# Point mutations in a minibinder against aspartate 1-decarboxylase

The target is bacterial aspartate 1-decarboxylase.

Target sequence: MRLTLLKSKIHRATVTGADLDYEGSIALGPDLRAAAGLLLHERVEIYNVNNGQRFATYVIGGELPGEVVLNGAAARLVQPGDEIIIAAYAIFDPVEAGKHEPVIVLLGRGNRPRPRKKTRAAQPLGRPSS

Starting binder sequence: GPMTRQELQREMRRLLYEFVEEQGFDHDSEEDLEIIAELQDALDESYLNGNMSPFLAVYDRYSQ

Computed backbone of the complex, before any changes:
Amino acid sequence: MRLTLLKSKIHRATVTGADLDYEGSIALGPDLRAAAGLLLHERVEIYNVNNGQRFATYVIGGELPGEVVLNGAAARLVQPGDEIIIAAYAIFDPVEAGKHEPVIVLLGRGNRPRPRKKTRAAQPLGRPSS
Amino acid sequence: GPMTRQELQREMRRLLYEFVEEQGFDHDSEEDLEIIAELQDALDESYLNGNMSPFLAVYDRYSQ
């Protein structure tokens, strides 16, 4: 049995650009990719907080710190200044899933990643709860 | 002349990339990161307003 779990999430990033005349993708600044452990070409789900749109795309390299640019058809689903959630999922076996702690990236000004404790990760199965 | 929102955004992003390249931007500098954040805020405002004036006001302050 294999399970799909949240690998990482960038919470409420501000869209910095939307380019209709380019191939479909999301360009993420190097600081965001590093903080969320995102690789180039990795599939991500985008949830737009401002308009409720949800779609999938893939990661490319942005040049600027905090850069979040939606390209191609995805650019019709956002505008600069919208807040989005960027979620990456991965496939785990049950043993890996039991040990997995998703990375949750919270942001400050300019989409700068902030340190934060991971939440709800690694609650062992069968552990007595209080 | 009047530009579409897409044309405005494209031009403002071009200027921002050029600024970062010419200034030798340091990704670890809080000062440099704040400058980018101010330019991006102004870009967002210019996009919503449909004109480059908010962006250019900030851009001209930092680009001698």
């Amino acid at each position: 049995m294999r399970l799909t779990l949240l690998k990482s999430k960038i919470h409420r990033a501000t869209v910095t650009g939307a380019d209709l005349d380019y191939e479909g993708s999301i360009a993420l600044g190097p600081d965001l990719r590093a903080a969320a452990g995102l690789l180039l070409h990795e599939r991500v789900e985008i949830y737009n907080v401002n308009n409720g749109q949800r779609f999938a795309t893939y990661v490319i390299g942005g040049e600027l710190p905090g850069e979040v640019v939606l390209n191609g058809a995805a650019a019709r689903l956002v505008q600069p200044g919208d807040e989005i959630i960027i979620a990456a999922y991965a496939i785990f076996d049950p043993v890996e899933a039991g040990k997995h702690e998703p990375v949750i990236v919270l942001l400050g000004r300019g989409n700068r990643p902030r340190p934060r404790k991971k939440t709800r990760a690694a609650q062992p199965l069968g552990r007595p709860s209080s | 002349g009047p530009m579409t929102r897409q044309e405005l955004q494209r031009e403002m992003r071009r200027l921002l990339y050029e600024f970062v390249e010419e200034q030798g931007f340091d990704h670890d500098s809080e000062e440099d990161l704040e400058i980018i954040a101010e330019l991006q805020d102004a870009l967002d405002e210019s996009y919503l307003n449909g004109n480059m004036s908010p962006f250019l006001a900030v851009y001209d302050r930092y680009s001698q």

All structures and changes in binding described here are computed predictions, not experimental observations.

## Trial 1: Y47N

Y47, in the binder's second helix, rests against target Q79 and P80. With asparagine in its place, the modelled interface deteriorates sharply, and the starting design remains the incumbent. The variant cannot be placed reliably on the target, possibly because a small amide cannot cover the proline as an aromatic ring does.

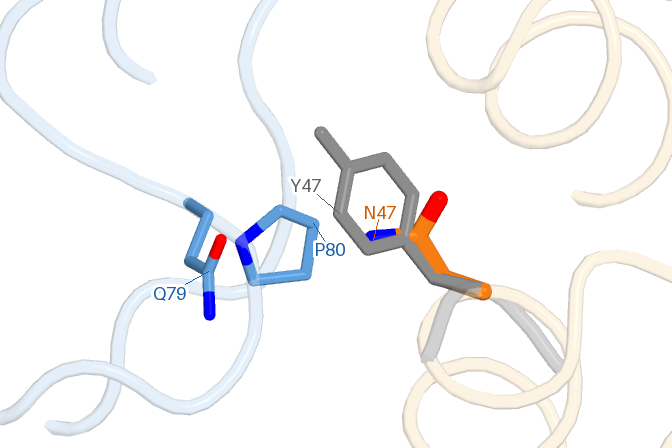
Y47N laid onto the incumbent's pose, with the old side chain in gray, the new one in orange, and target Q79 and P80 in blue. The close-ups each come from a single predicted structure, whose polar contacts are dashed; the text follows the consensus of the predictions, so the two can differ.

## Trial 2: L33I

Isoleucine replaces binder L33, a helix 2 residue that contacts target P65 and R112. The modelled interface deteriorates. I33 still meets R112, but both it and binder I36 lose contact with P65. Moving the branch closer to the backbone probably spoils the fit around this proline.

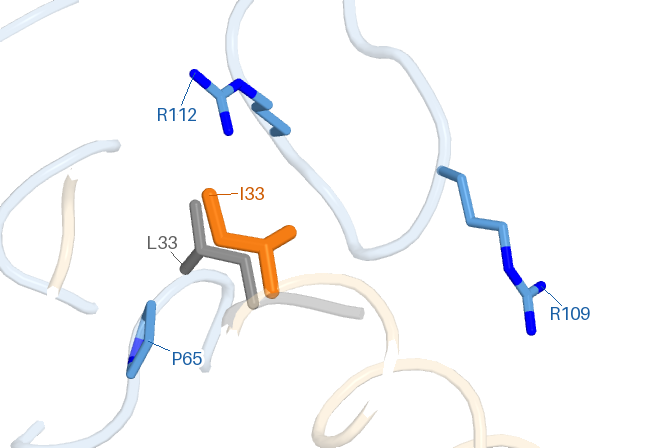
L33I with target P65, R109 and R112.

## Trial 3: E38W

Binder E38, in helix 2, only grazes target R109. When it becomes tryptophan, the modelled interface deteriorates severely. No dependable binding geometry emerges. So marginal a contact does not explain the result, although added bulk or the loss of negative charge near the arginine may contribute.

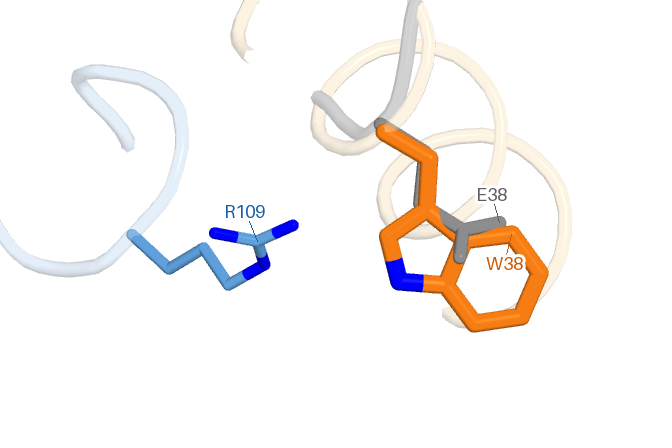
E38W overlaid on the incumbent's pose, beside target R109.

## Trial 4: Y17F

This mutation removes the hydroxyl from binder Y17, which extends from helix 1 to lie against target L64 and E67 and hydrogen-bonds to the latter. A large deterioration of the modelled interface follows, leaving the binder's placement uncertain. A wholly nonpolar side chain may be a poor neighbour for the E67 carboxylate.

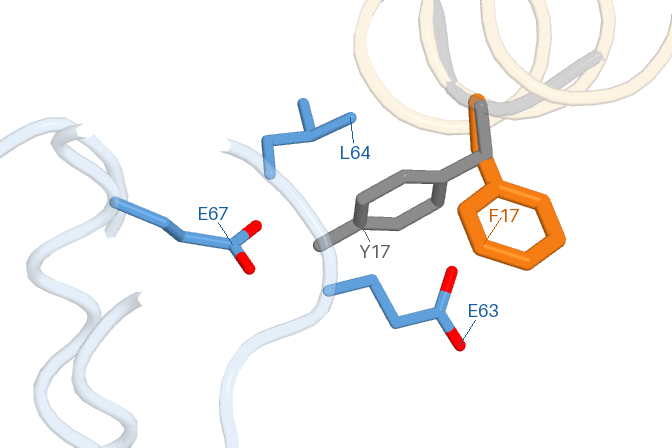
Y17F laid onto the incumbent's pose, with target E63, L64 and E67.

## Trial 5: E30W

Tryptophan replaces binder E30, a helix 2 residue in marginal contact with target R112. The modelled interface deteriorates greatly, and there is no reliable pose from which to read new contacts. The glutamate may offer a longer-range attraction to the arginine that a bulky, neutral ring does not.

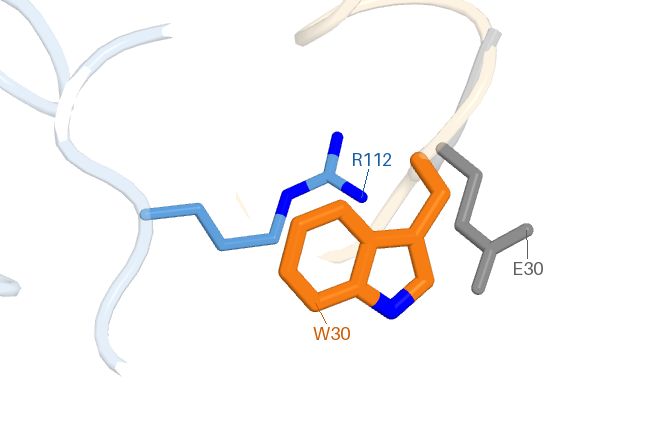
E30W overlaid on the incumbent's pose, near target R112.

## Trial 6: D41R

Binder D41, in helix 2, forms a salt bridge with target R109, and mutation to arginine reverses its charge. The modelled interface deteriorates sharply. The variant has no well-defined position on the target, plausibly because the new arginine and R109 repel each other.

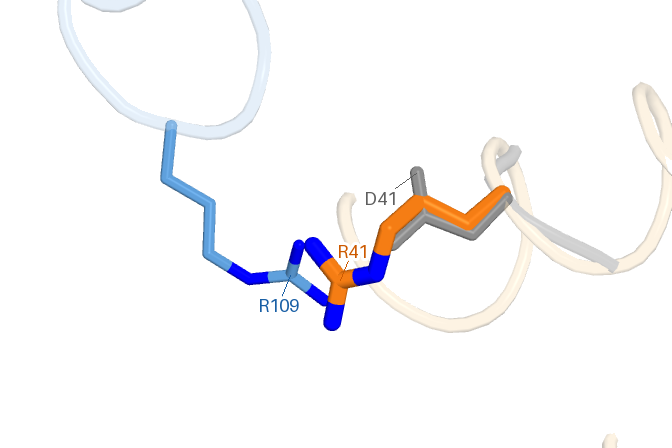
D41R laid onto the incumbent's pose, with target R109.

## Trial 7: L33A

Alanine trims binder L33, which touches target P65 and R112, to a methyl group. Here the modelled interface deteriorates severely, more than with isoleucine, and the pose becomes uncertain. Alanine is probably too short to reach either partner, whereas isoleucine retains R112.

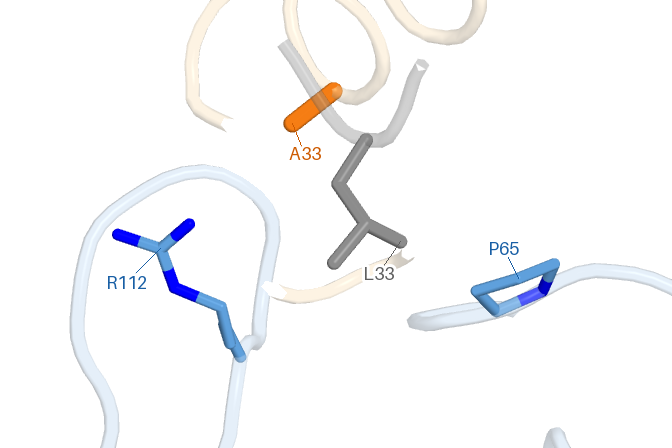
L33A with target P65 and R112.

## Trial 8: Y47L

Leucine puts an aliphatic side chain where binder Y47 meets target Q79 and P80. The result is a large deterioration of the modelled interface, with no trustworthy placement. Together with Y47N, this suggests that hydrophobicity alone is insufficient and that tyrosine's flat shape or reach matters.

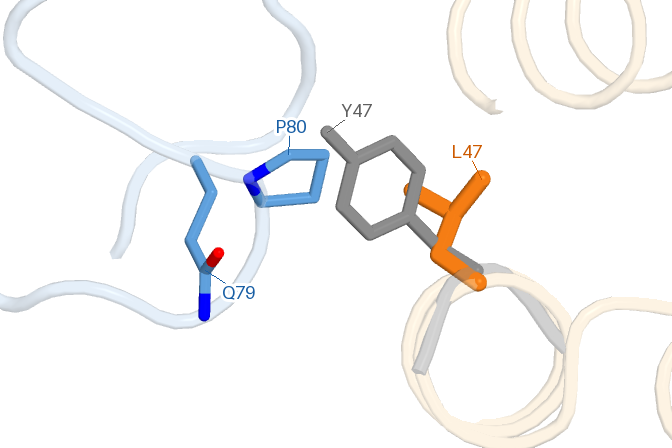
Y47L overlaid on the incumbent's pose, with target Q79 and P80.

## Trial 9: D44S

Binder D44, in helix 2, sits against target P80 and is mutated to the smaller, neutral serine. The modelled interface improves greatly, and this variant becomes the incumbent. S44 keeps the P80 contact, while binder Q40 loses its hydrogen bond to the backbone of target T16. These contacts do not explain the gain. One possibility is that serine costs less to shield from water beside the proline than a carboxylate does.

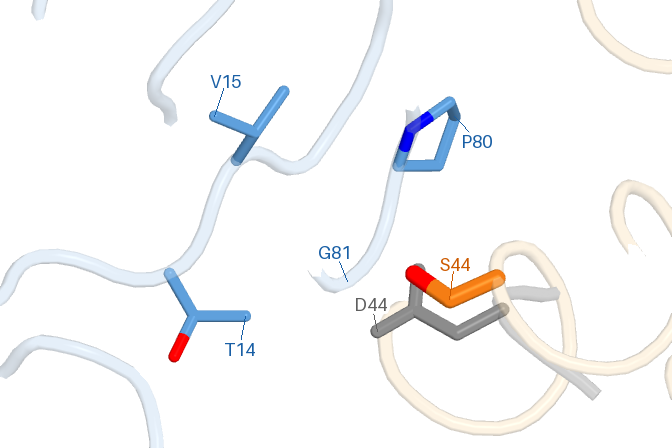
D44S with target T14, V15, P80 and G81.

## Trial 10: Y17K

In the incumbent, now carrying D44S, lysine replaces Y17, which touches target L64 and E67 and hydrogen-bonds to E67. The modelled interface holds about level, and the mutation is not kept. K17 maintains contact with L64, and binder R13 gains a salt bridge to E67 that may offset the lost bond. Unlike phenylalanine, lysine shares tyrosine's combination of nonpolar body and polar tip, although the comparison is imperfect because the Y17F variant lacks D44S.

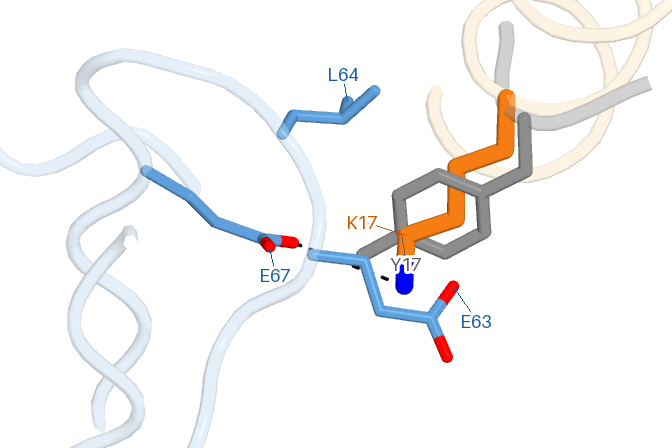
Y17K with target E63, L64 and E67.

## Trial 11: L33D

Aspartate introduces a negative charge where binder L33 lies against target P65 and R112. Relative to the incumbent, the modelled interface deteriorates. D33 touches R112 and forms a salt bridge with it, but the P65 contact disappears, as does the bridge from binder E30 to R112. The design appears to exchange one ion pair for another while giving up nonpolar packing.

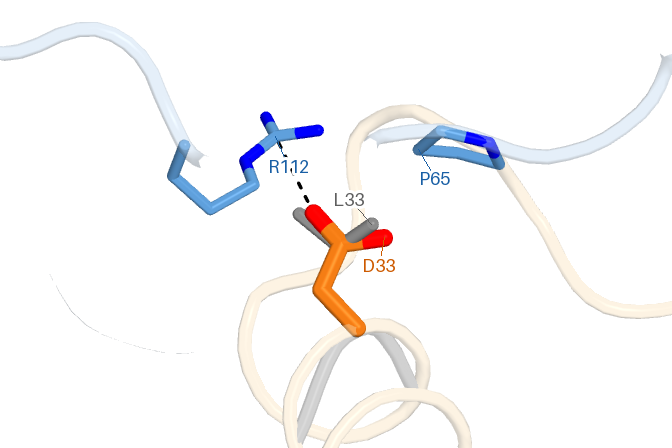
L33D with target P65 and R112, the incumbent laid onto the variant's pose.

## Trial 12: Y47E

Binder Y47, which contacts target P80 in the incumbent, becomes glutamate. The modelled interface deteriorates steeply, and the binding geometry is unresolved. Amide, aliphatic and acidic replacements all fare badly, supporting the inference that P80 is best matched by a ring at this position.

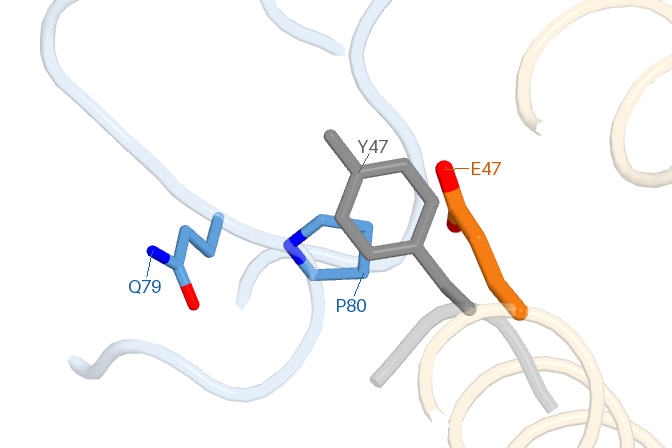
Y47E with target Q79 and P80.

## Trial 13: D41T

Threonine removes the charge that binder D41 uses to pair with target R109. Little changes in the quality of the modelled interface, and the incumbent stands. T41 makes no persistent contact with the target, so this salt bridge seems dispensable here. The earlier D41R result more likely reflects arginine's charge or size.

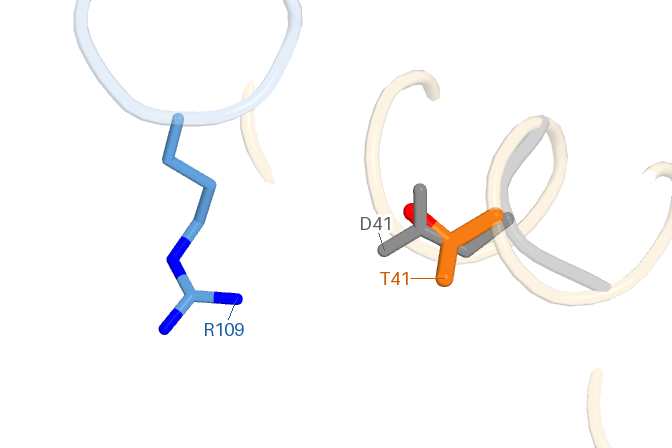
D41T beside target R109.

## Trial 14: E34T

Binder E34, in helix 2, lies along target R109 and forms a salt bridge with it. With threonine there, the modelled interface is about as good as before, and the mutation is not carried forward. T34 hydrogen-bonds to target R112 instead, which may compensate, or the original bridge may simply contribute little.

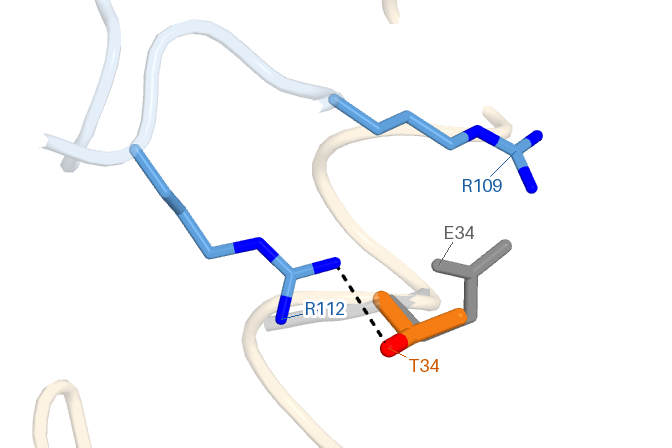
E34T with target R109 and R112.

## Trial 15: E34A

Alanine removes most of the side chain through which binder E34 touches and pairs with target R109. The modelled interface neither improves nor deteriorates appreciably, so E34 stays. A34 only brushes target R112, and binder I36 loses contact with target P65. Since a methyl group cannot hydrogen-bond, position 34 apparently needs no polar interaction, perhaps because binder D41 remains available to R109.

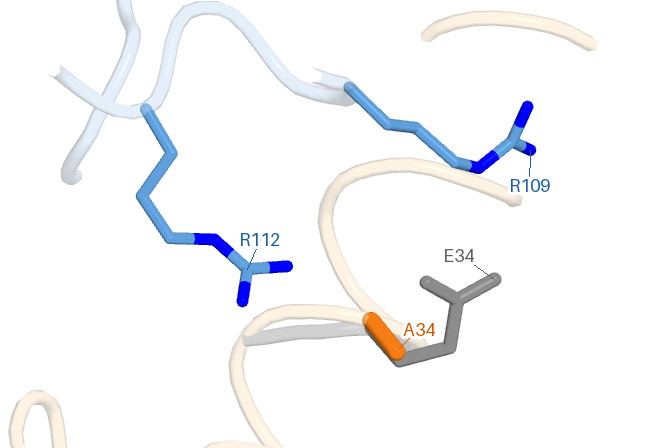
E34A with target R109 and R112.

## Trial 16: Q40V

Valine replaces binder Q40, a helix 2 residue that rests against target T16. The modelled interface deteriorates severely, and the variant has no reliable placement. Valine may be too short to reach T16, and its β-branching is also less favorable in a helix.

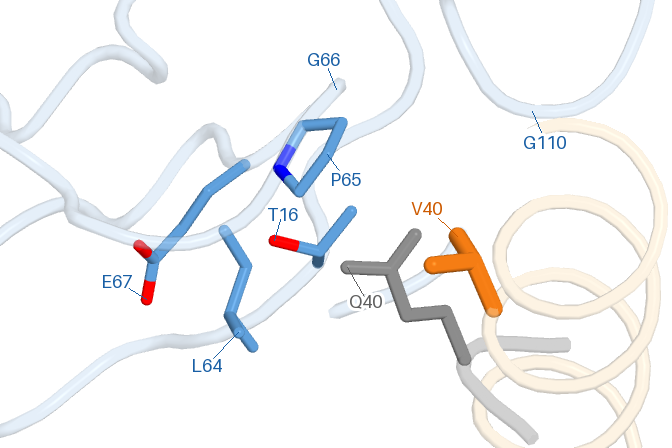
Q40V with target T16, L64, P65, G66, E67 and G110.

## Trial 17: A37Q

Binder A37 presents a methyl group from helix 2 to target R109. Lengthening it to glutamine makes the modelled interface deteriorate sharply. Q37 retains R109 and also reaches target G110, so lost contacts are not the explanation. The larger, polar side chain may crowd a spot where the helix approaches the target closely.

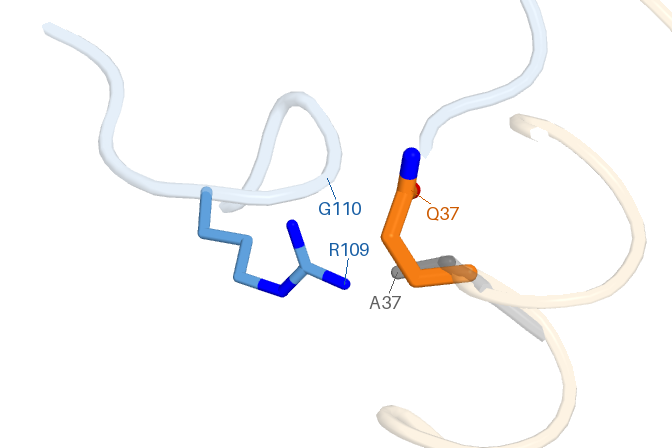
A37Q with target R109 and G110.

## Trial 18: Q40Y

Binder Q40, in contact with target T16, becomes tyrosine. The modelled interface improves, making this variant the incumbent. Y40 keeps T16, extends to target G66 and hydrogen-bonds to the backbone of target P65, while binder S44 loses its contact with target P80. A long, rigid side chain with a polar tip probably spans the two target loops in a way that valine cannot.

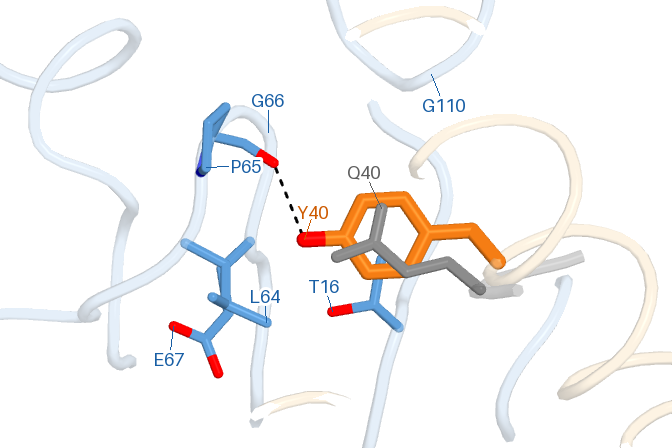
Q40Y with target T16, L64, P65, G66, E67 and G110.

## Final design: D44S and Q40Y

The best design carries D44S and Q40Y. Its modelled interface is greatly improved over the start and is predicted with confidence.

Final binder sequence: GPMTRQELQREMRRLLYEFVEEQGFDHDSEEDLEIIAELYDALSESYLNGNMSPFLAVYDRYSQ

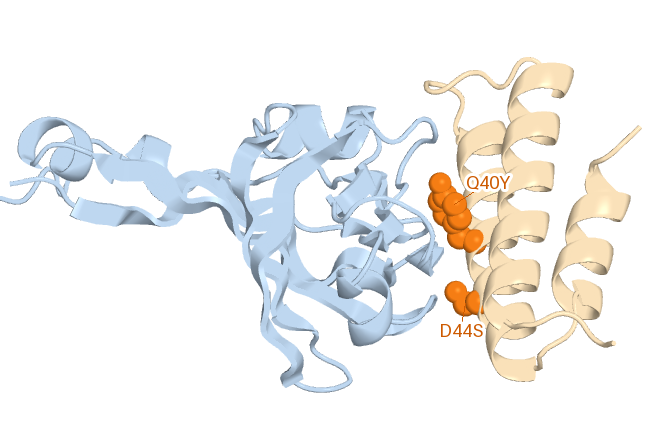
The final complex, with the target in pale blue, the binder in pale orange, and the side chains changed by D44S and Q40Y as orange spheres.

## What the predictions favor against this target

The predictions favor close shape matching between binder helix 2 and the target's loops. They prefer tyrosine at binder position 47, against target Q79 and P80, and leucine at 33, against target P65 and R112. Binder position 40 does best with tyrosine, which links target T16 to the P65–G66 loop. Small residues suit two other binder sites: alanine at 37, against target R109, and neutral serine at 44. In the final model, S44 hydrogen-bonds to the backbone of target G81, while binder L43 contacts P80.

On helix 1, binder position 17 appears to want a nonpolar body for target L64 and a polar tip, as in tyrosine or lysine. Binder Q6, Q9, R10 and R13 make polar contacts along target A18 to D21, binder L16 and V20 cover target L64, and binder loop residue H27 meets target P65, but no trial tests these positions.

Acidic binder residues complement target R109 and R112, although the salt bridge from either E34 or D41 can be removed singly with little predicted cost. The predictions disfavor arginine at binder position 41, tryptophan at 30 or 38, glutamine at 37, valine at 40, phenylalanine at 17, and every tested replacement of L33 or Y47.